A binder for this site on an ABC transporter ATP-binding protein from Verrucomicrobiales has a mixed surface to cover. Leucines, a proline and tyrosines offer nonpolar contact, but they lie among charged side chains and backbone groups that need polar partners once water is displaced. Nothing here has been measured: the structures and the effects of the edits all come from prediction.

Target sequence: MHAINTKEITQVFDNGNHRVTAVDKVTLQIHQGELIAITGRSGSGKSTLLYQLAGLLHPSSGTLHYGENQPYKLSTNKLNQFRAEHIGMIYPDFRLLPYLNVIENIQSPSLALNMTDDEVKQRALDLISSFSLQDRVNHLPSALSSGEQQRVALARALFTSPSTIIADEPTGNLDEANSHKLISTLKNYAEQGNVVIIATHDPLVMKAADRQLQMKQGQLSQALT

Starting binder, 63 residues: MKSIQEEILEKLEERMEALFSSGDEEAQKKYIDMLKDQYGKDGATTIIMNGAKRRAKKEKKKK

In silico complex, binder last:
């Protein structure tokens, strides 16, 4: 059974003067419980592929399945709900919303969902406890260290208990200790039956991954080393 | 009494309004991109439009 399956997923960007195939007929099968690392140079198509997998960028062609669901065949409203319920995103700059404090950032995925105030509050408090953020609840992102920002971004990504975490260079702004903590958390999350997909060059992530893939000129293959 | 979700939404819209009023196009684009990544194109569009409505209200009050 495949938790995520693509069949020749493709992305072409055409600005009238140049045509770029950023993702070139990628077929990828991912099972529940896998942590997958994708490596590749800047411009290889990694981020484009992650956005396609995340339901954020409609493919030029090819198909994407999450189990029996085809996210890109859903209405706009249903796609937004699907992303909020099933997909947590982590970005290299964490992309915390700068005028929301810590607890508000963690709760922000709730806007796409039908939740009561008690549910939103309790879930955020549980995550704040799990990530030792109790003393930071009312701080803005600008007052946080990189490690603290990473923990808030991870808590936000986990807010809905998603079946899939997609992370783009999540250790790039972290020291080694915080990188180990992030990787351990993501590995444990995958082991609970979820999918984790990480685009990275970090050897610590590559070592922890169940599968290592390489993106080159829009194409995906097994990593050579 | 506003719910947690309404309070968060209001802050997002107020920030969008402030960015429109600032005229800082680079900051506007960066914030809009963050909203699109978080809420998709349609969710971001709603926040953007409501931010514009808030700005229009403030311009009328200054008269």
């Amino acid at each position: 059974m495949h938790a995520i399956n693509t069949k020749e997923i493709t992305q072409v960007f055409d600005n009238g003067n140049h045509r770029v195939t950023a993702v070139d007929k990628v077929t990828l099968q991912i099972h529940q419980g896998e942590l997958i690392a994708i490596t590749g140079r800047s411009g290889s198509g990694k981020s484009t592929l992650l956005y396609q997998l995340a339901g954020l960028l409609h493919p030029s062609s090819g198909t994407l399945h999450y189990g029996e669901n085809q996210p890109y065949k859903l209405s706009t409203n249903k796609l937004n709900q699907f992303r909020a319920e099933h997909i947590g995103m982590i970005y290299p700059d964490f992309r915390l919303l700068p005028y929301l404090n810590v607890i508000e950032n963690i709760q922000s995925p709730s806007l796409a969902l039908n939740m009561t105030d008690d549910e939103v509050k309790q879930r955020a408090l549980d995550l704040i406890s799990s990530f030792s953020l109790q003393d930071r609840v009312n701080h803005l992102p600008s007052a946080l260290s990189s490690g603290e920002q990473q923990r808030v971004a991870l808590a936000r990504a986990l807010f809905t208990s998603p079946s899939t975490i997609i992370a783009d260079e999540p250790t790039g702004n972290l020291d080694e200790a915080n990188s180990h903590k992030l990787i351990s958390t993501l590995k444990n999350y995958a082991e609970q039956g979820n999918v984790v997909i990480i685009a990275t060059h970090d050897p610590l992530v590559m070592k922890a991954a169940d599968r290592q893939l390489q993106m080159k000129q829009g194409q995906l293959s097994q990593a050579l080393t | 009494m506003k719910s947690i979700q309404e309070e968060i939404l209001e802050k997002l819209e107020e920030r969008m309004e402030a960015l429109f009023s600032s005229g800082d196009e680079e900051a506007q684009k960066k914030y809009i991109d963050m909203l699109k990544d978080q809420y998709g194109k349609d969710g971001a569009t709603t926040i953007i439009m409501n931010g514009a409505k808030r700005r229009a209200k403030k311009e009328k009050k200054k008269k």

The binder meets the target mainly through its first and second helices. Each variant is made from the baseline, the best design up to that point, and compared with it.

## Variant 1: Q38L

Binder Q38, in helix 2, hydrogen bonds to target S108. Q38L probably leaves the binder holding the target about as tightly, and the baseline stands. The leucine gives up that bond and rests against target L97, as binder M34 now does too. New nonpolar contact may offset the lost polar one.

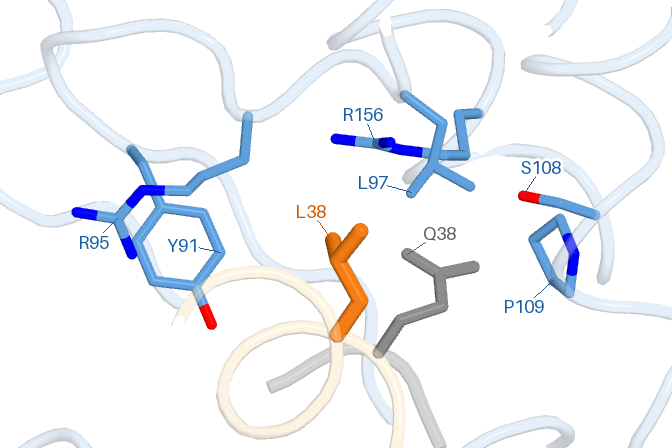
Q38L near target L97 and S108, with the old side chain in gray, the new one in orange and target residues in blue. Dashes in these pictures mark polar contacts in a single prediction; some don't hold up in repeat predictions, and the text doesn't count them.

## Variant 2: G43I

Binder G43, in helix 3, only grazes target N80. For the G43I variant, the interface is predicted to bind worse. The isoleucine reaches target L111 and A112, but binder D37 and Q38 lose their hydrogen bonds to target Y51 and S108. The added bulk seems to shift helix 2.

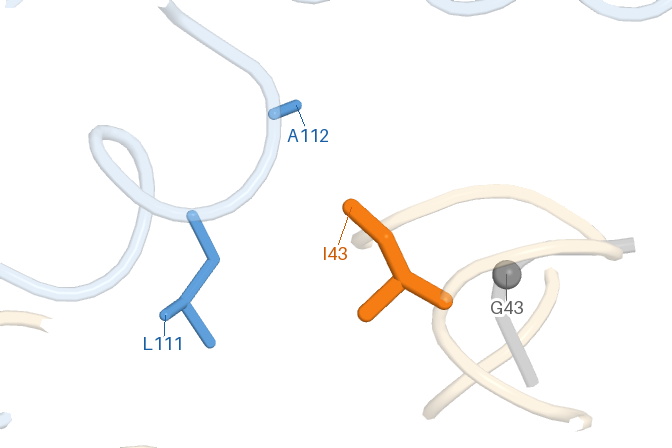
G43I with target L111 and A112.

## Variant 3: L35Q/Q38L/Y39I

In helix 2, binder L35 skims target L97 and Q38 bonds to S108, while Y39 lies against target L111 and hydrogen bonds to R83 and the S108 backbone. With all three replaced, the binder's hold is expected to loosen greatly. I39 still touches L111, but the hydrogen bonds from positions 38 and 39 vanish. Since Q38L alone was tolerated, suspicion falls on the other two edits or the combination.

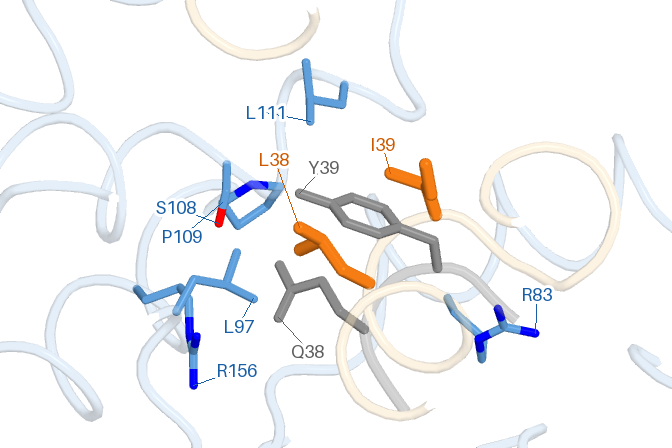
Y39I and Q38L among target R83, L97, S108 and L111.

## Variant 4: S3A/I4A/L12F

Binder S3 brushes target D117. In helix 1, I4 sits against target D117, V120 and K121, and L12 against L100. Relative to the baseline, S3A/I4A/L12F sharply lowers predicted affinity. The binder can no longer be placed reliably. Shrinking I4 could leave a gap and enlarging L12 could crowd the interface, but neither edit is tested alone.

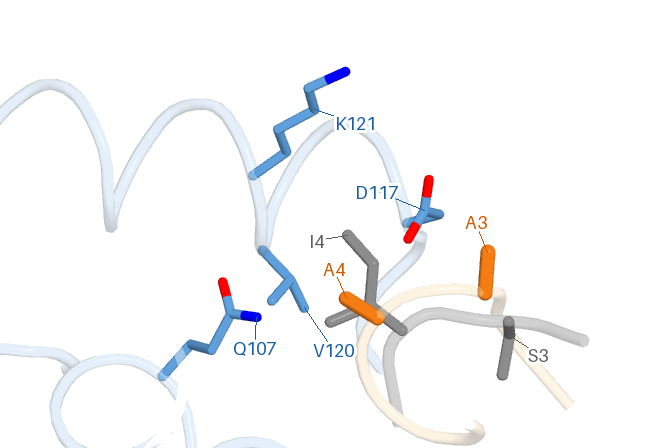
I4A and S3A near target D117, V120 and K121.

## Variant 5: L9P

Binder L9, within helix 1, contacts target L111. If L9P is introduced, the target is predicted to find the binder a far looser partner. No dependable bound arrangement emerges. Proline lacks the amide hydrogen that a helix needs, so it probably distorts this one.

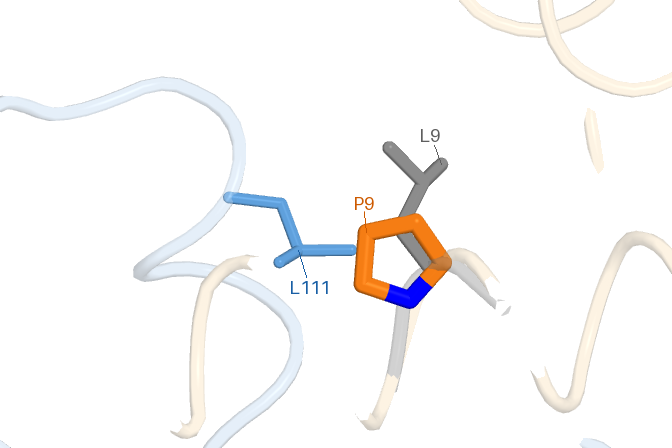
L9P with target L111.

## Variant 6: R15Y

Binder R15, farther along helix 1, lies against target Y99 and hydrogen bonds to it. With R15Y in place, predicted binding rises, and this becomes the baseline. The tyrosine drops the hydrogen bond but covers both P98 and Y99 in the target loop, while binder M34 gains contact with L97. A broad aromatic face plausibly suits those rings better than a flexible, charged chain.

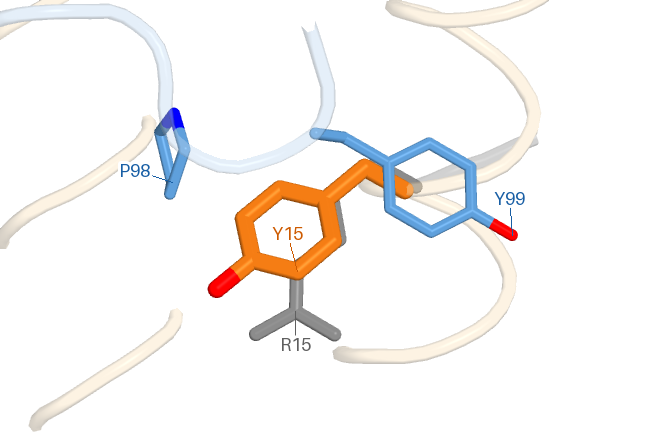
R15Y with target P98 and Y99.

## Variant 7: S3Y

Binder S3, just ahead of helix 1, has only glancing contact with target D117. S3Y probably leaves the binder holding the target less tightly. The tyrosine does lean on D117, so the contacts offer no clear explanation. One possibility is that serine caps the start of the helix better.

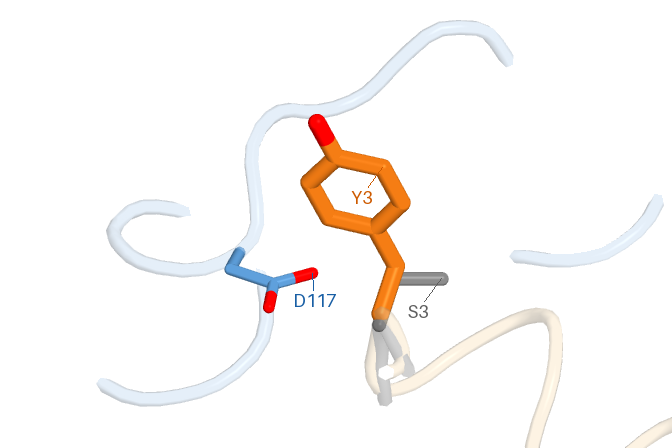
S3Y with target D117.

## Variant 8: L9Q/E14M/A18D

Along helix 1, binder L9 contacts target L111, E14 just reaches Y99, and A18 has no consistent partner. For L9Q/E14M/A18D, the interface is predicted to bind better, and all three edits join R15Y in the baseline.

M14 and D18 both settle against target Y99, with D18 also hydrogen bonding to it, while Q9 largely withdraws from L111. Elsewhere, binder D37 meets target L56, and binder E7 comes near the like charge of target E104. Surrounding Y99 more fully may explain the gain, though no single edit can be credited.

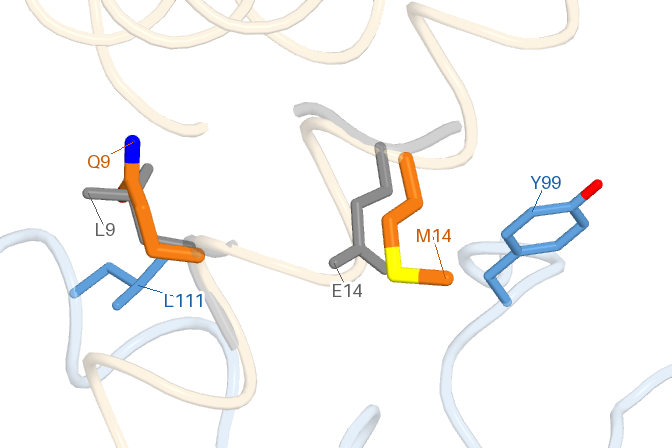
E14M and L9Q with target Y99 and L111.

## Variant 9: Y15Q

Binder Y15 covers target P98 and Y99. Once Y15Q is present, the binder's hold is expected to loosen. Glutamine touches both residues and even adds a hydrogen bond to the Y99 backbone. Like arginine before it, it does worse than tyrosine, suggesting that ring surface matters more here than hydrogen bonding.

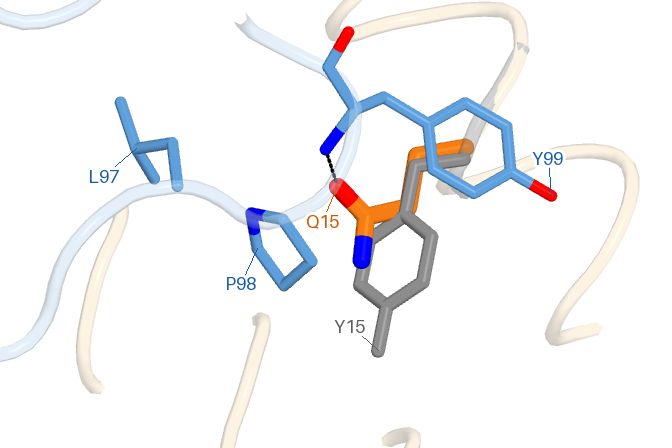
Y15Q beside target L97, P98 and Y99.

## Variant 10: I8K

Binder I8, in helix 1, nestles among target L100, E104, Q107 and L111. Against the baseline, I8K lowers predicted affinity drastically. The model finds no convincing placement for the binder. Burying a charge between leucines probably costs more than pairing with E104 could repay.

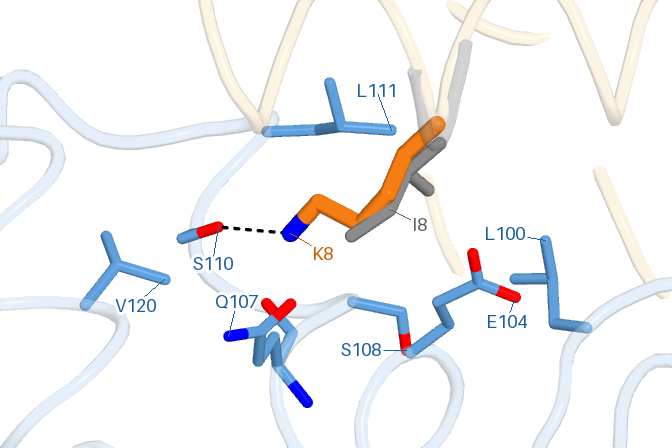
I8K among target L100, E104, Q107 and L111.

## Variant 11: Q9M

Binder Q9 makes only marginal contact with target L111. If Q9M is introduced, the target is predicted to find an essentially unchanged partner, so glutamine stays. Methionine engages L111 no better. Together with the proline result, this suggests that position 9 mainly needs to keep the helix intact.

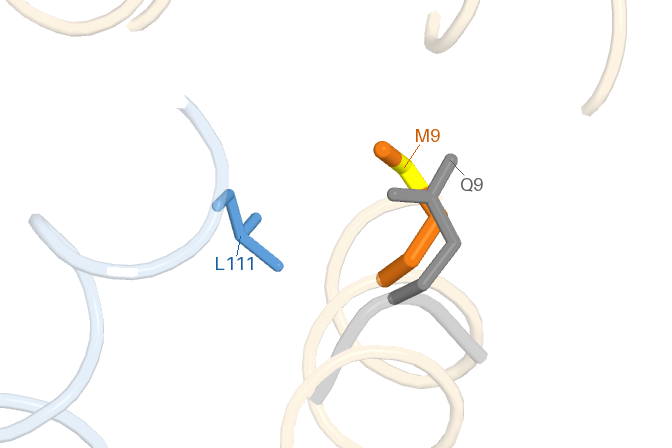
Q9M with target L111.

## Variant 12: K41A

Binder K41, in helix 3, is scarcely in reach of target N80. With K41A in place, predicted binding stays about level, and the edit is not kept. Alanine has no lasting target contact, and the lysine apparently contributed little.

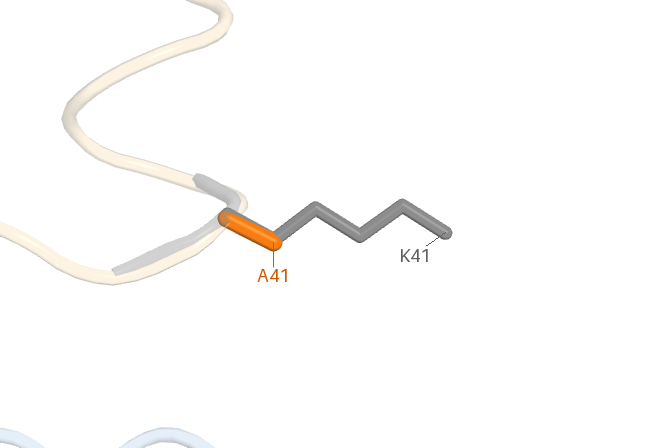
K41A, with no target residue close enough to draw.

## Variant 13: K11N/Y15S/Y31F

Binder K11 lies against target L100 and forms a salt bridge with E104. Binder Y15 covers P98 and Y99, and Y31, in helix 2, skims L97. K11N/Y15S/Y31F probably leaves the binder holding the target far less tightly. N11 retains only a hydrogen bond to E104, and S15 loses P98, although F31 now reaches P98 and Y99. Losing either the salt bridge or the ring at 15 could contribute.

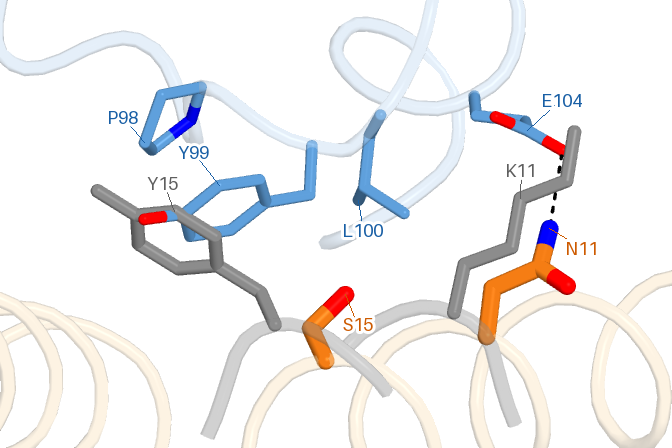
K11N and Y15S with target P98, Y99, L100 and E104.

## Variant 14: I4M/Y15S/Y31F

Binder I4 contacts target D117, V120 and K121, and its backbone hydrogen bonds to D117. Binder Y15 and Y31 face the target's L97 to Y99 stretch. For I4M/Y15S/Y31F, the interface is predicted to bind much worse. M4 preserves the isoleucine's contacts, while S15 again loses P98 and binder I8 again loses L100. K11 is intact this time, which points toward the shared Y15S/Y31F pair without separating its members.

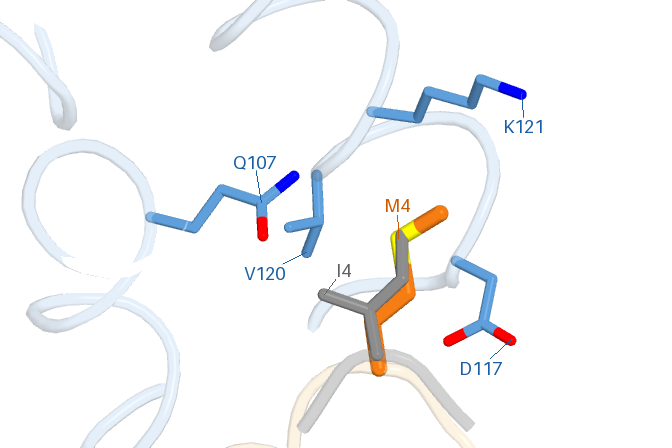
I4M near target D117, V120 and K121.

## Variant 15: Y31W/D37S/K41R

Binder D37, in helix 2, touches target L56 and forms a salt bridge with R95, while Y31 and K41 only brush L97 and N80. With Y31W/D37S/K41R present, the binder's hold is expected to loosen. W31 spreads across target R95 to P98, S37 hydrogen bonds to Y91, and R41 finds no stable partner. The lost salt bridge may outweigh the gains, or the tryptophan may fit poorly.

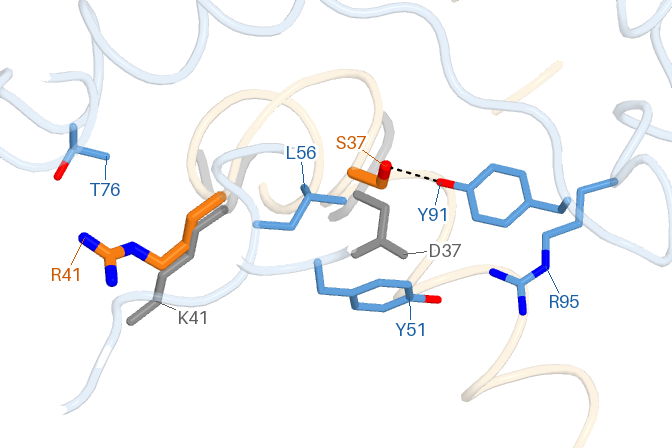
D37S and K41R with target Y51, L56, Y91 and R95.

## Variant 16: M14E/Y39R/K41G

Binder M14 rests on target Y99, Y39 meets L111 and the S108 backbone, and K41 grazes N80. Relative to the baseline, M14E/Y39R/K41G greatly lowers predicted affinity. E14 and R39 keep the same partners, and binder Q38 trades its bond to S108 for one to the R95 backbone. These changes hardly explain so large a loss. Charges against nonpolar surfaces, or glycine weakening helix 3, may be responsible.

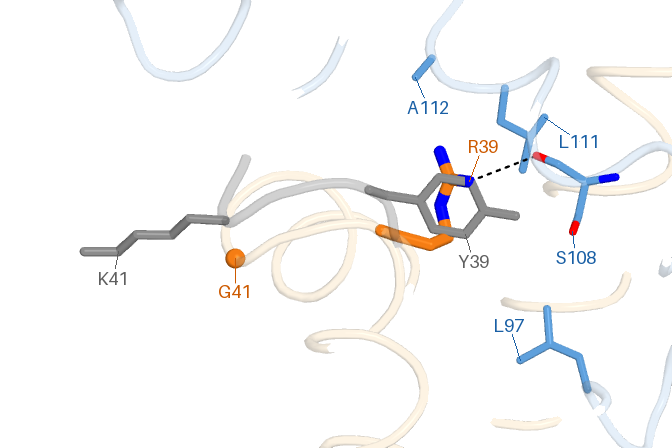
Y39R and K41G with target L97, S108, L111 and A112.

## Variant 17: Q5Y/D18E/Y31A

Binder Q5, in helix 1, hydrogen bonds to the backbone of target S110 and L113. Binder D18 bonds to Y99, and Y31 skims L97. If Q5Y/D18E/Y31A is introduced, the target is predicted to find a far looser partner. Y5 touches L111 but makes neither backbone bond, E18 loses the bond to Y99, and A31 falls out of contact. Polar anchors disappear at both ends of helix 1, a plausible but unisolated cause.

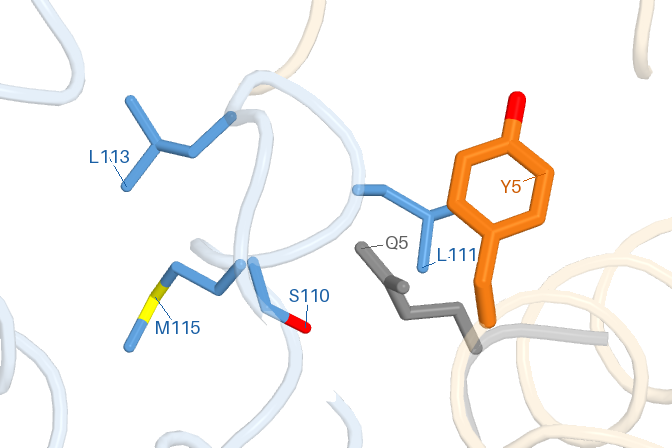
Q5Y with target S110, L111, L113 and M115.

## The resulting design

The best design is variant 8, which carries L9Q/E14M/R15Y/A18D. Its interface is modelled with confidence, and it is predicted to bind better than the start.

Final sequence: MKSIQEEIQEKLEMYMEDLFSSGDEEAQKKYIDMLKDQYGKDGATTIIMNGAKRRAKKEKKKK

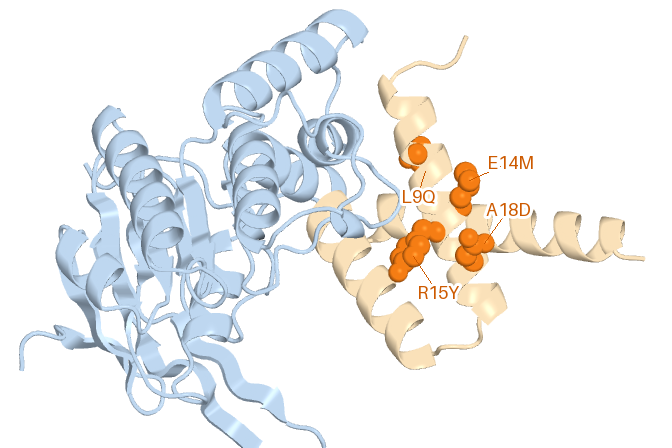
The final complex, with the target pale blue, the binder pale orange and side chains that differ from the start as orange spheres.

## What this target wants

The predictions favor an unbroken helix 1 carrying most of the interface. The clearest preferences are an aromatic ring at binder position 15, over target P98 and Y99, and a nonpolar side chain at 8, between target L100 and L111. Binder M14 and D18 complete the cover around Y99, though their support comes from combined edits.

Also worth keeping, on less direct evidence, are binder I4 against target V120, L12 against L97 and L100, and Q5 bonded to the target backbone. The same holds for the salt bridges from binder K11 to target E104 and binder D37 to target R95, and for binder Y39 at target S108 and L111.

Binder positions 9, 38 and 41 allow some latitude. The predictions disfavor proline at 9, lysine at 8, a smaller polar residue at 15, and added bulk at 3 or 43. Extra contact alone is a poor guide, since several variants touch new target residues and are still predicted to bind worse.